The target is a DUF4219 domain-containing protein from Amygdaloideae.

Target sequence: MDRASGSIAHPPYFDGNNYGAWKAKMKSFLWSLDERVWSTVVHGFPKPTKKIGKGDEETTILKAREEWTTAEVTHSTNNQKGLNALFTAVSSDQFEYISGCDTSKEAWDILQVTHEGTDTVKGAKLQMHTLQFETLMMDENETFSEFYAKLCVIVNACSSLGEKIPEDRVAKKILRSLPQRFQPKITAIEEIRDLNTLKVQELIGSVT

Starting nanobody, numbered sequentially along the chain: EVQLVESGGGLVQAGGSLRLSCVASGITSSDYMTAWYRQPPGNERDWVATIRRGITFYADSVKGRFTVSRDNAKNTLYLQMNSLEPEDTATYYCWDNERQIWGQGTLVTVSS

Predicted structure:
Amino acid sequence: MDRASGSIAHPPYFDGNNYGAWKAKMKSFLWSLDERVWSTVVHGFPKPTKKIGKGDEETTILKAREEWTTAEVTHSTNNQKGLNALFTAVSSDQFEYISGCDTSKEAWDILQVTHEGTDTVKGAKLQMHTLQFETLMMDENETFSEFYAKLCVIVNACSSLGEKIPEDRVAKKILRSLPQRFQPKITAIEEIRDLNTLKVQELIGSVT
Amino acid sequence: EVQLVESGGGLVQAGGSLRLSCVASGITSSDYMTAWYRQPPGNERDWVATIRRGITFYADSVKGRFTVSRDNAKNTLYLQMNSLEPEDTATYYCWDNERQIWGQGTLVTVSS
């Protein structure tokens, strides 16, 4: 592990976003601690048990800690390493999902169930909102305020999904989406402004 | 600007004890200071202990000898180190998980 990546001794941070990418990095981190740590995350750590009684009275109970074999102690140690890595990796919000877990497998599986598929759904929603942004036009019978409110809903939806539309792109979209009655204002703006630096607030003041 | 400041390091004989403190400087008083790490001379930074909402974890090498704790009223993370051994010699750092920042470190030297 080199100094650029390996001198950081803490696990990859997970704030609830980008689960797929985080999962890959976290798996690599757990493996780098010990392959048996990762194996324990995948397969779990069953609490050690013993049988007592005879015949039909035989029952299974948990071992006392001093009764654990060396192998059981080692397995428990690997579970604790995995659990600590997960408890250290997550933000406070994500820690609430896993703070009650006794095993690293339980914690890992909860994060997976909570977040698996979320990136795909976010991607599909983002594609939908991007299409809405590109196709939105101000109607002939619509006020600028009505149009701008619809545009802001779309822009805010993209932002909440992690894709901020640059301000100059929003300004250019407004100019391209105005009906013909705005053409004198559009022409004036294009003659005196650099469209690559045009602020949306300045544009709003010009067209209202 | 938030900075983490460790203190309490020094030179100690094997078998001795030290208590390290970590305090956040600035206006934030956060209980997100969650872990102690150490960097032995010439080696990588290693995890020592973690505390989150009263739940504690320890590296195998320090279990039973070190105790991590927090005083929320003072916004201070502590590491009580007992039965110190020469291999505990390192620069000790506190870690704030939420801000993803390290402290400046405090040197602990354990002589035989």
């Amino acid at each position: 592990m080199d100094r650029a990546s390996g001198s950081i001794a803490h696990p990859p941070y997970f704030d609830g976003n980008n689960y797929g990418a985080w999962k890959a990095k976290m798996k690599s981190f757990l493996w780098s601690l010990d392959e048996r740590v990762w194996s324990t995350v995948v397969h779990g750590f069953p609490k050690p048990t013993k049988k007592i009684g005879k015949g039909d009275e035989e029952t299974t109970i948990l071992k006392a800690r001093e009764e654990w074999t060396t192998a059981e102690v080692t397995h428990s140690t690997n579970n604790q390493k995995g659990l600590n890595a997960l408890f250290t990796a997550v933000s406070s919000d994500q820690f609430e999902y896993i703070s009650g877990c006794d095993t690293s497998k339980e914690a890992w599986d909860i994060l997976q169930v909570t977040h698996e598929g979320t990136d795909t759904v976010k991607g599909a929603k983002l594609q939908m909102h991007t299409l809405q942004f590109e196709t939105l036009m101000m109607d002939e019978n619509e006020t600028f305020s009505e149009f701008y409110a619809k545009l802001c809903v779309i822009v805010n939806a993209c932002s909440s999904l992690g894709e901020k539309i640059p301000e100059d792109r929003v300004a250019k979209k407004i100019l391209r989406s105005l009906p013909q009655r705005f053409q004198p204002k559009i022409t004036a703006i294009e003659e005196i402004r650099d469209l690559n630096t045009l602020k949306v607030q300045e544009l709003i003041g010009s067209v209202t | 600007e938030v900075q983490l400041v460790e203190s309490g390091g020094g030179l100690v004989q094997a078998g001795g004890s030290l208590r390290l403190s970590c305090v956040a400087s600035g206006i934030t008083s956060s209980d997100y200071m969650t872990a102690w790490y150490r960097q032995p001379p010439g080696n990588e930074r290693d995890w020592v202990a973690t505390i989150r909402r009263g739940i504690t974890f320890y590296a195998d090498s320090v279990k039973g000898r070190f105790t991590v704790s927090r005083d929320n009223a003072k916004n201070t993370l502590y590491l009580q180190m007992n039965s110190l051994e020469p291999e505990d010699t390192a620069t000790y750092y506190c870690w704030d998980n939420e801000r993803q920042i390290w402290g400046q470190g405090t040197l602990v030297t354990v002589s035989s």

All structures and binding effects here are model predictions and may differ from what experiments would show.

Design 1 changes binder threonine 50 to glycine, arginine 52 to isoleucine and tryptophan 95 to threonine. In CDR2, Thr50 hydrogen-bonds to target Asn84, while Arg52 bonds to the backbone of target Phe87 and Val90 and rests against Phe95. Trp95, in CDR3, contacts target His10. The probable effect is a large impairment. No reliable pose emerges, perhaps because two hydrogen-bonding side chains and an aromatic surface disappear together. The starting design remains the incumbent.

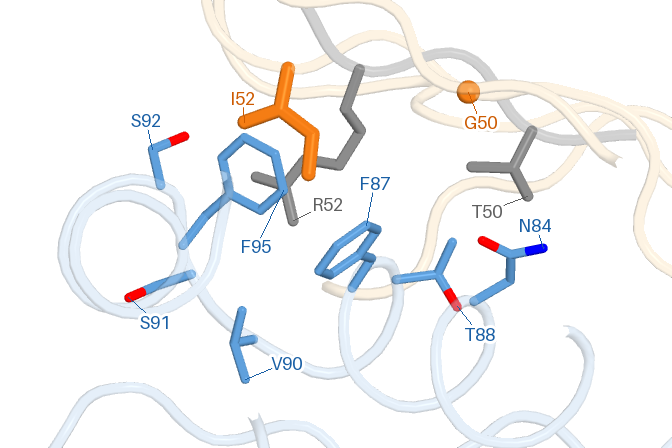
Arginine 52 to isoleucine and threonine 50 to glycine near target Asn84, Phe87 and Val90, with old side chains gray, new ones orange and target residues blue. The close-ups each come from a single predicted structure, whose polar contacts are dashed; only those that persist from model to model count as bonds in the text.

Design 2 changes arginine 53 to glycine and asparagine 97 to aspartate. Arg53 (CDR2) lies against target Phe95, and Asn97 (CDR3) hydrogen-bonds to the target's Val90 backbone. The pair is predicted to make the nanobody bind much worse. Its placement is uncertain, but glycine offers no side chain for packing, and aspartate cannot donate a hydrogen bond as the amide can.

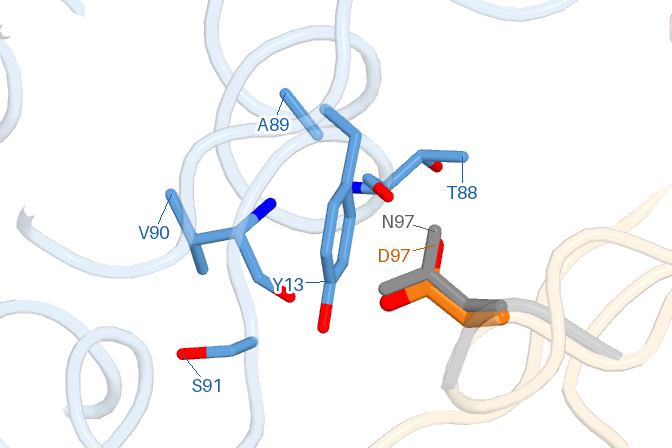
Asparagine 97 to aspartate, overlaid on the incumbent's pose near target Tyr13 and Val90.

Design 3 changes phenylalanine 57 to leucine and glutamate 98 to arginine. Phe57 (CDR2) covers target Leu83, Asn84 and Phe87, whereas Glu98 (CDR3) only grazes target Tyr13 and Ser92. Predicted affinity drops sharply. The complex is poorly defined, possibly because leucine cannot replace the broad ring against the target helix.

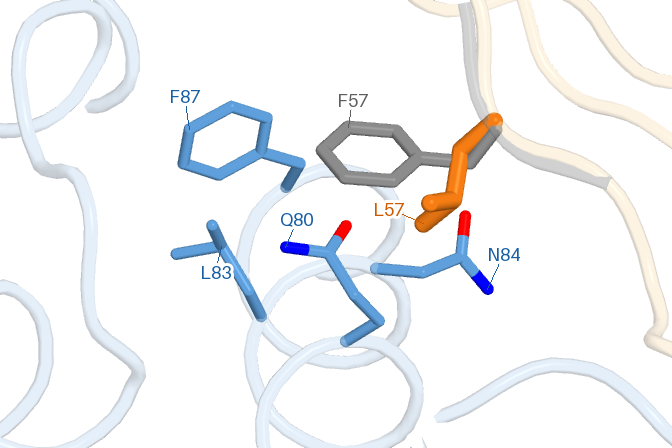
Phenylalanine 57 to leucine, overlaid near target Leu83, Asn84 and Phe87.

Design 4 changes tryptophan 95 to tyrosine and asparagine 97 to leucine, at the contacts with target His10 and the Val90 backbone, respectively. A severe impairment is probable. The model finds no dependable arrangement. Tyrosine is a smaller aromatic, and leucine forms no side-chain hydrogen bonds, so either could contribute.

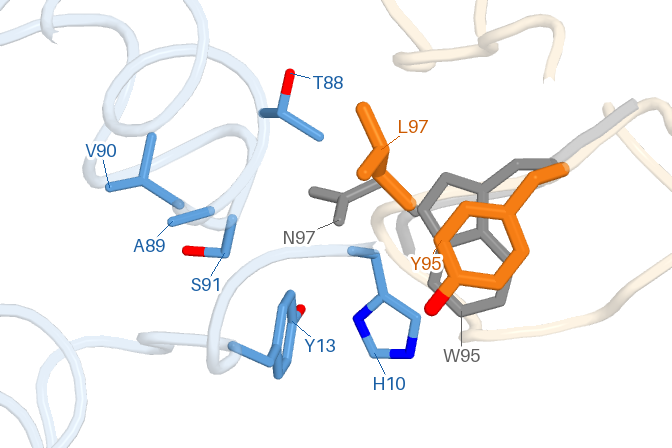
Tryptophan 95 to tyrosine and asparagine 97 to leucine, overlaid near target His10 and Val90.

Design 5 changes tyrosine 32 to phenylalanine and arginine 52 to methionine. Tyr32 (CDR1) has no consistent target contact, while Arg52 bonds to the target backbone. The variant is expected to bind far worse. It has no trustworthy pose, plausibly because methionine keeps much of arginine's reach but none of its donors.

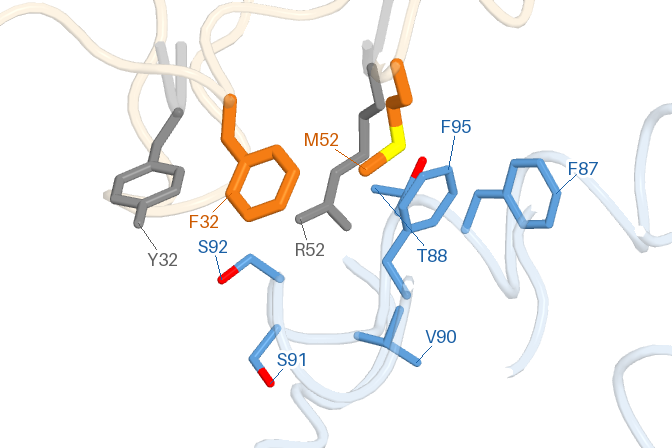
Arginine 52 to methionine and tyrosine 32 to phenylalanine, with target Phe87, Val90 and Phe95.

Design 6 changes tyrosine 32 to threonine and threonine 50 to valine. Of these, only Thr50 steadily engages the target, at Asn84. Computed affinity falls steeply. The binding geometry is unresolved. Valine preserves threonine's shape without its hydroxyl, which may matter, although losing Tyr32 could also disturb CDR1.

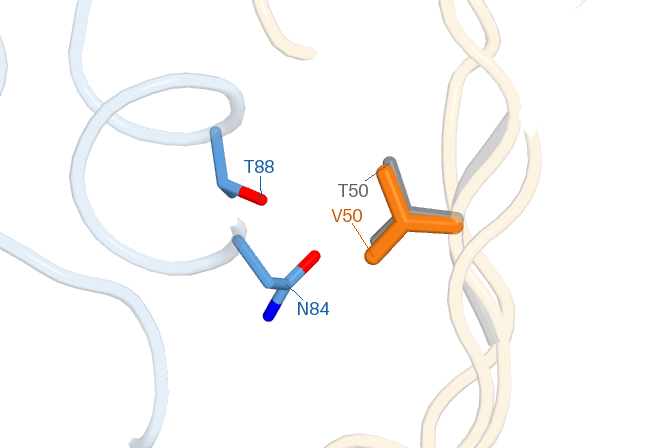
Threonine 50 to valine, overlaid near target Asn84 and Thr88.

Design 7 changes isoleucine 55 to glycine and phenylalanine 57 to asparagine. Both CDR2 residues lean on target Phe87. The likely result is a major impairment. No clear pose remains, consistent with stripping nonpolar cover from that ring.

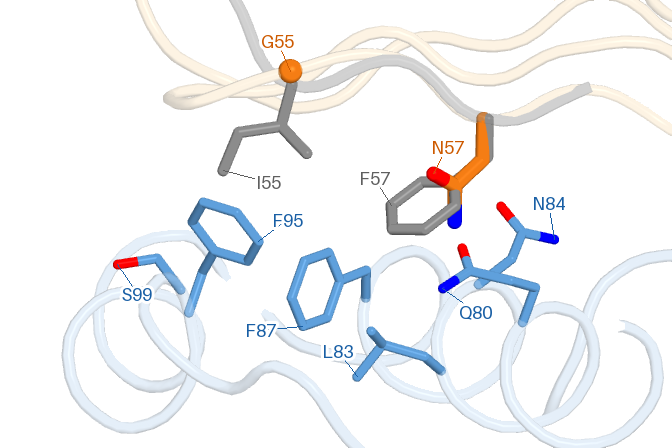
Isoleucine 55 to glycine and phenylalanine 57 to asparagine, overlaid near target Leu83 and Phe87.

Design 8 changes threonine 50 to lysine, isoleucine 55 to leucine and glutamine 100 to leucine. The original residues contact target Asn84, Phe87 and Tyr13, respectively, the last from CDR3. Together the substitutions make modelled binding much worse. The nanobody cannot be placed reliably. A long, charged lysine may crowd the site, but its effect is not isolated.

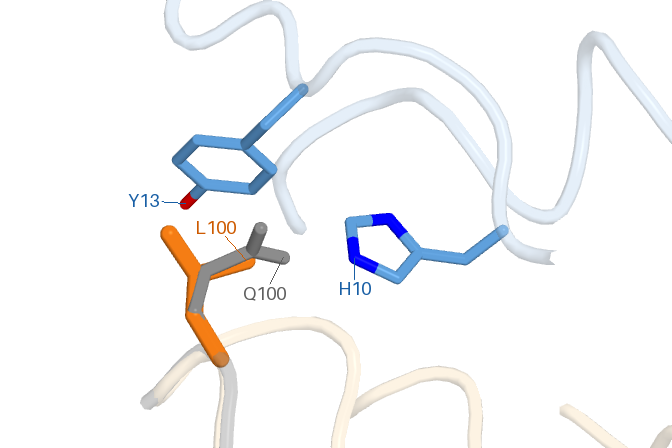
Glutamine 100 to leucine, overlaid near target His10 and Tyr13.

Design 9 changes arginine 52 to leucine, arginine 53 to glutamine and glutamate 98 to leucine. Both arginines meet target Phe95, and Glu98 brushes target Tyr13 and Ser92. Predicted affinity goes far down. The pose is indeterminate, and a nonpolar residue 52 again cannot supply the bonds to the target backbone.

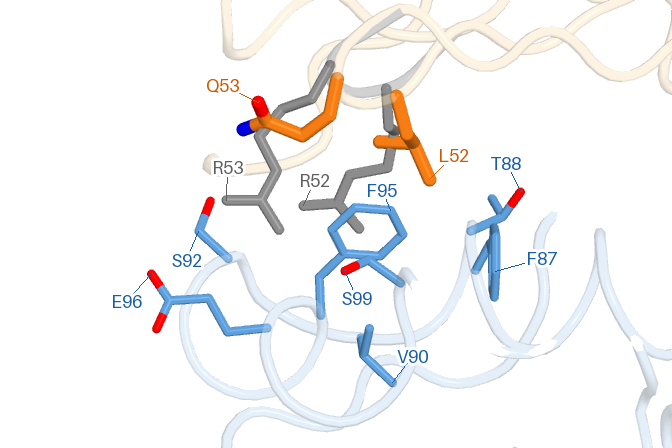
Arginine 52 to leucine and arginine 53 to glutamine, overlaid near target Phe87, Val90 and Phe95.

Design 10 changes aspartate 31 to glycine, arginine 52 to glutamine and glutamate 98 to arginine. Asp31 (CDR1) has no persistent target contact, Arg52 bonds to the target backbone, and Glu98 sits at the interface edge. The combination is a probable improvement and becomes the incumbent. Gln52 retains the bonds to target Phe87 and Val90 and the contact with Phe95, suggesting that a neutral amide can serve here. Arg98 settles against target Tyr13, while Gly31 makes no steady contact.

The pose also shifts. Thr50 now bonds to target Thr88 instead of Asn84, Phe57 leaves target Asn84, and Arg53 gains packing and a backbone bond at target Ser92. No single substitution can be credited, and Arg98 also appears in design 3, which fares badly.

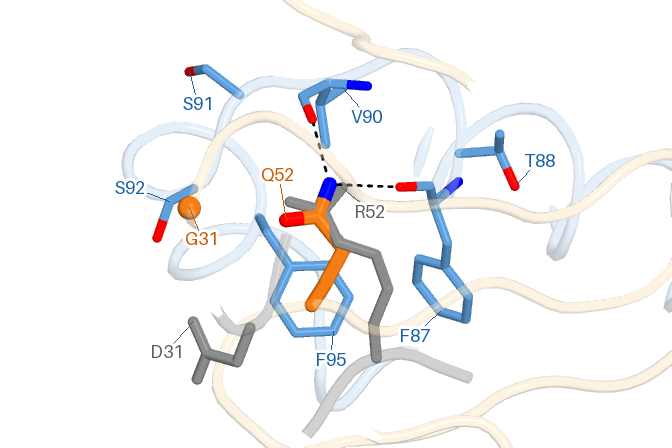
Arginine 52 to glutamine and aspartate 31 to glycine, with target Phe87, Val90 and Phe95.

Design 11 changes isoleucine 55 to arginine and phenylalanine 57 to leucine. In the shifted pose, both original residues touch target Phe95, and Phe57 also meets target Phe87. The nanobody is predicted to bind far worse. No credible pose is obtained, and the ring at 57 is again missing, although Arg55 could also contribute.

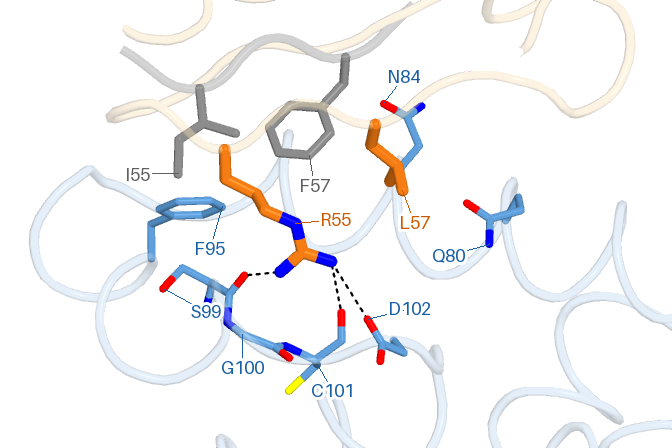
Isoleucine 55 to arginine and phenylalanine 57 to leucine near target Asn84, Phe95 and Ser99.

Design 12 changes glycine 54 to aspartate and isoleucine 55 to arginine. Gly54 (CDR2) has no regular target contact, and Ile55 rests on target Phe95. Predicted affinity rises, and this design becomes the incumbent. Arg55 keeps the Phe95 contact and adds a hydrogen bond to the target's Ser99 backbone, while Arg53 stops packing against target Ser92. Arginine's aliphatic stem and polar tip seem to suit this spot, though Asp54, which has no steady contact, may help indirectly. The result points to Leu57 as the likelier liability in design 11.

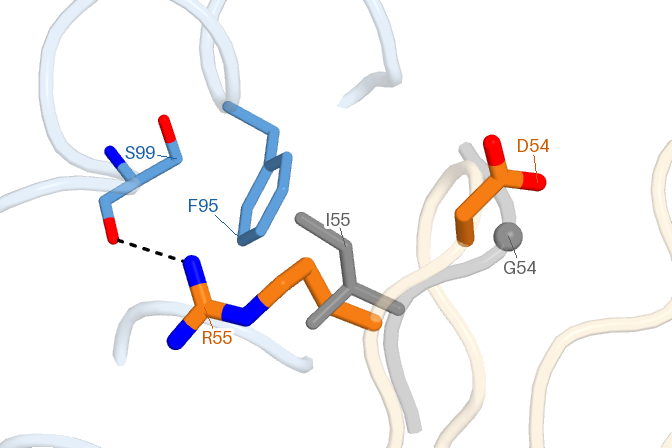
Glycine 54 to aspartate and isoleucine 55 to arginine, with target Phe95 and Ser99.

Design 13 changes methionine 33 to glycine, phenylalanine 57 to leucine and arginine 99 to histidine. Met33 (CDR1) and Arg99 (CDR3) lack stable target contacts, while Phe57 spans target Phe87 and Phe95. An impairment is probable. Leu57 reaches only Phe87, Gly33 grazes target Val90, and His99 remains unengaged. Arg55 gains contact with target Phe87, and Asn97 trades its backbone bond to target Val90 for one to Ala89. Arg53 loses a salt bridge to target Asp93, which, with the reduced packing at 57, may explain the decline.

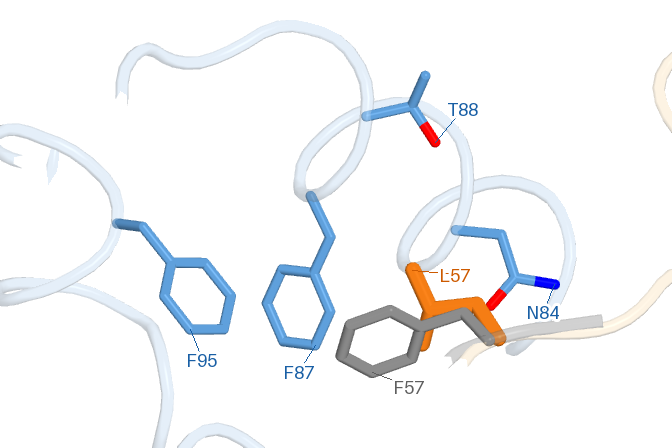
Phenylalanine 57 to leucine near target Phe87 and Phe95.

Design 14 changes tyrosine 32 to leucine, threonine 50 to serine and glutamine 52 to lysine. Tyr32 has no steady target partner, Thr50 bonds to and nestles against target Thr88, and Gln52 holds the backbone of target Phe87 and Val90. Binding is expected to be much worse. No convincing pose results. Serine lacks threonine's methyl, and lysine's ammonium may not reproduce the bonding geometry of a planar amide or guanidinium, so donors alone may not suffice at 52.

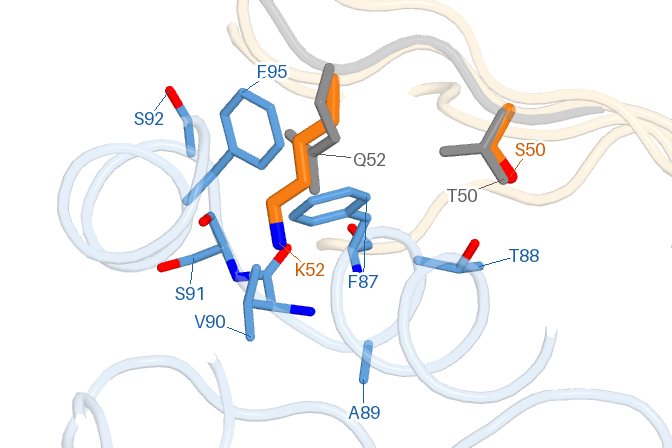
Glutamine 52 to lysine and threonine 50 to serine, overlaid near target Phe87, Thr88 and Val90.

Design 15 changes phenylalanine 57 to leucine and arginine 99 to histidine, replacing the ring against target Phe87 and Phe95 and a residue with no consistent contact. Computed affinity drops sharply. Leu57 again misses Phe95, His99 gains no partner, and the Arg53 salt bridge to target Asp93 breaks. Thr50 loses its packing, and Asn97 its backbone bond, at target Thr88. Design 13 differs only by Gly33, which therefore appears to soften the loss, though its faint contact hardly explains why.

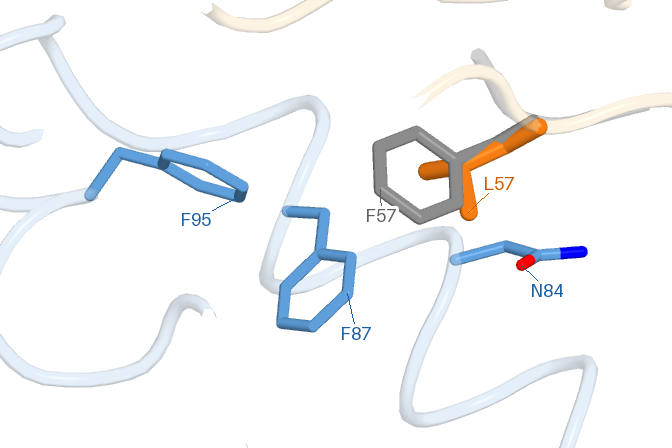
Phenylalanine 57 to leucine with target Asn84, Phe87 and Phe95.

Design 16 changes tyrosine 32 to leucine, phenylalanine 57 to leucine and tyrosine 58 to lysine. Tyr32 has no lasting target contact, Phe57 meets both target phenylalanines, and Tyr58 (CDR2) skims target Asn84. The probable effect is a large impairment. The pose is uncertain, and the loss fits every other replacement of Phe57, although none is tested alone.

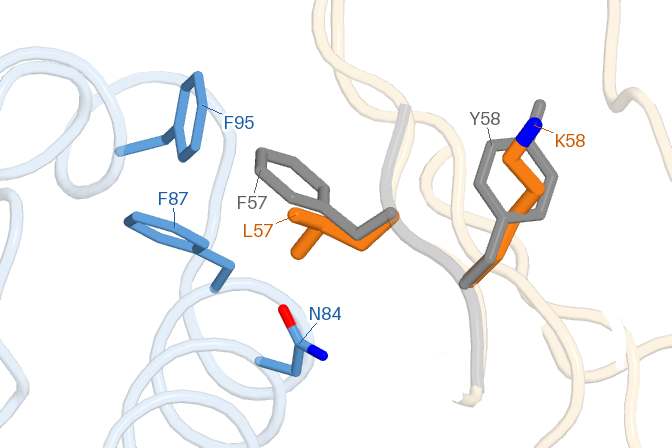
Phenylalanine 57 to leucine and tyrosine 58 to lysine, overlaid near target Asn84, Phe87 and Phe95.

Design 12 is the best overall, carrying Gly31, Gln52, Asp54, Arg55 and Arg98. It is predicted to bind far better than the starting nanobody, with moderate confidence in the modelled interface.

Its sequence: EVQLVESGGGLVQAGGSLRLSCVASGITSSGYMTAWYRQPPGNERDWVATIQRDRTFYADSVKGRFTVSRDNAKNTLYLQMNSLEPEDTATYYCWDNRRQIWGQGTLVTVSS

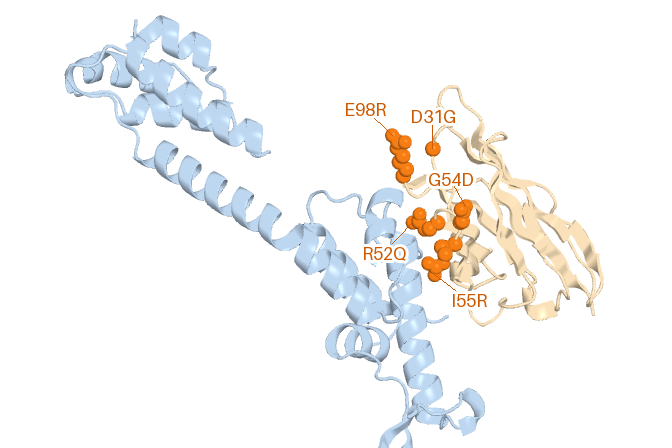
The final complex, with the target pale blue, the binder pale orange and side chains that differ from the start as orange spheres.

The predictions favor a CDR2 that covers target Phe87 and Phe95 while hydrogen-bonding to the surrounding backbone. This means phenylalanine at binder position 57, glutamine or arginine at 52, and threonine at 50 against target Thr88. In the best design, Arg55 reaches the target's Ser99 backbone, and Arg53 bonds to target Ser92 and forms salt bridges with Asp93 and Glu96.

Outside CDR2, the favored arrangement keeps the Asn97 amide on the backbone of target Thr88 and Val90, and Gln100 against target Tyr13. Trp95 and framework Tyr37 and Trp102 surround target His10, while framework Arg45 and Trp47 meet target Ala9 and Asn84, respectively.

The predictions disfavor nonpolar residues or lysine at 52, smaller side chains at 57, and replacement of Thr50, Arg53, Trp95 or Asn97. Variants at Tyr32 also fare poorly despite its lack of steady contact. Because every design combines substitutions, these preferences are inferences, with the most repeated support at positions 52 and 57.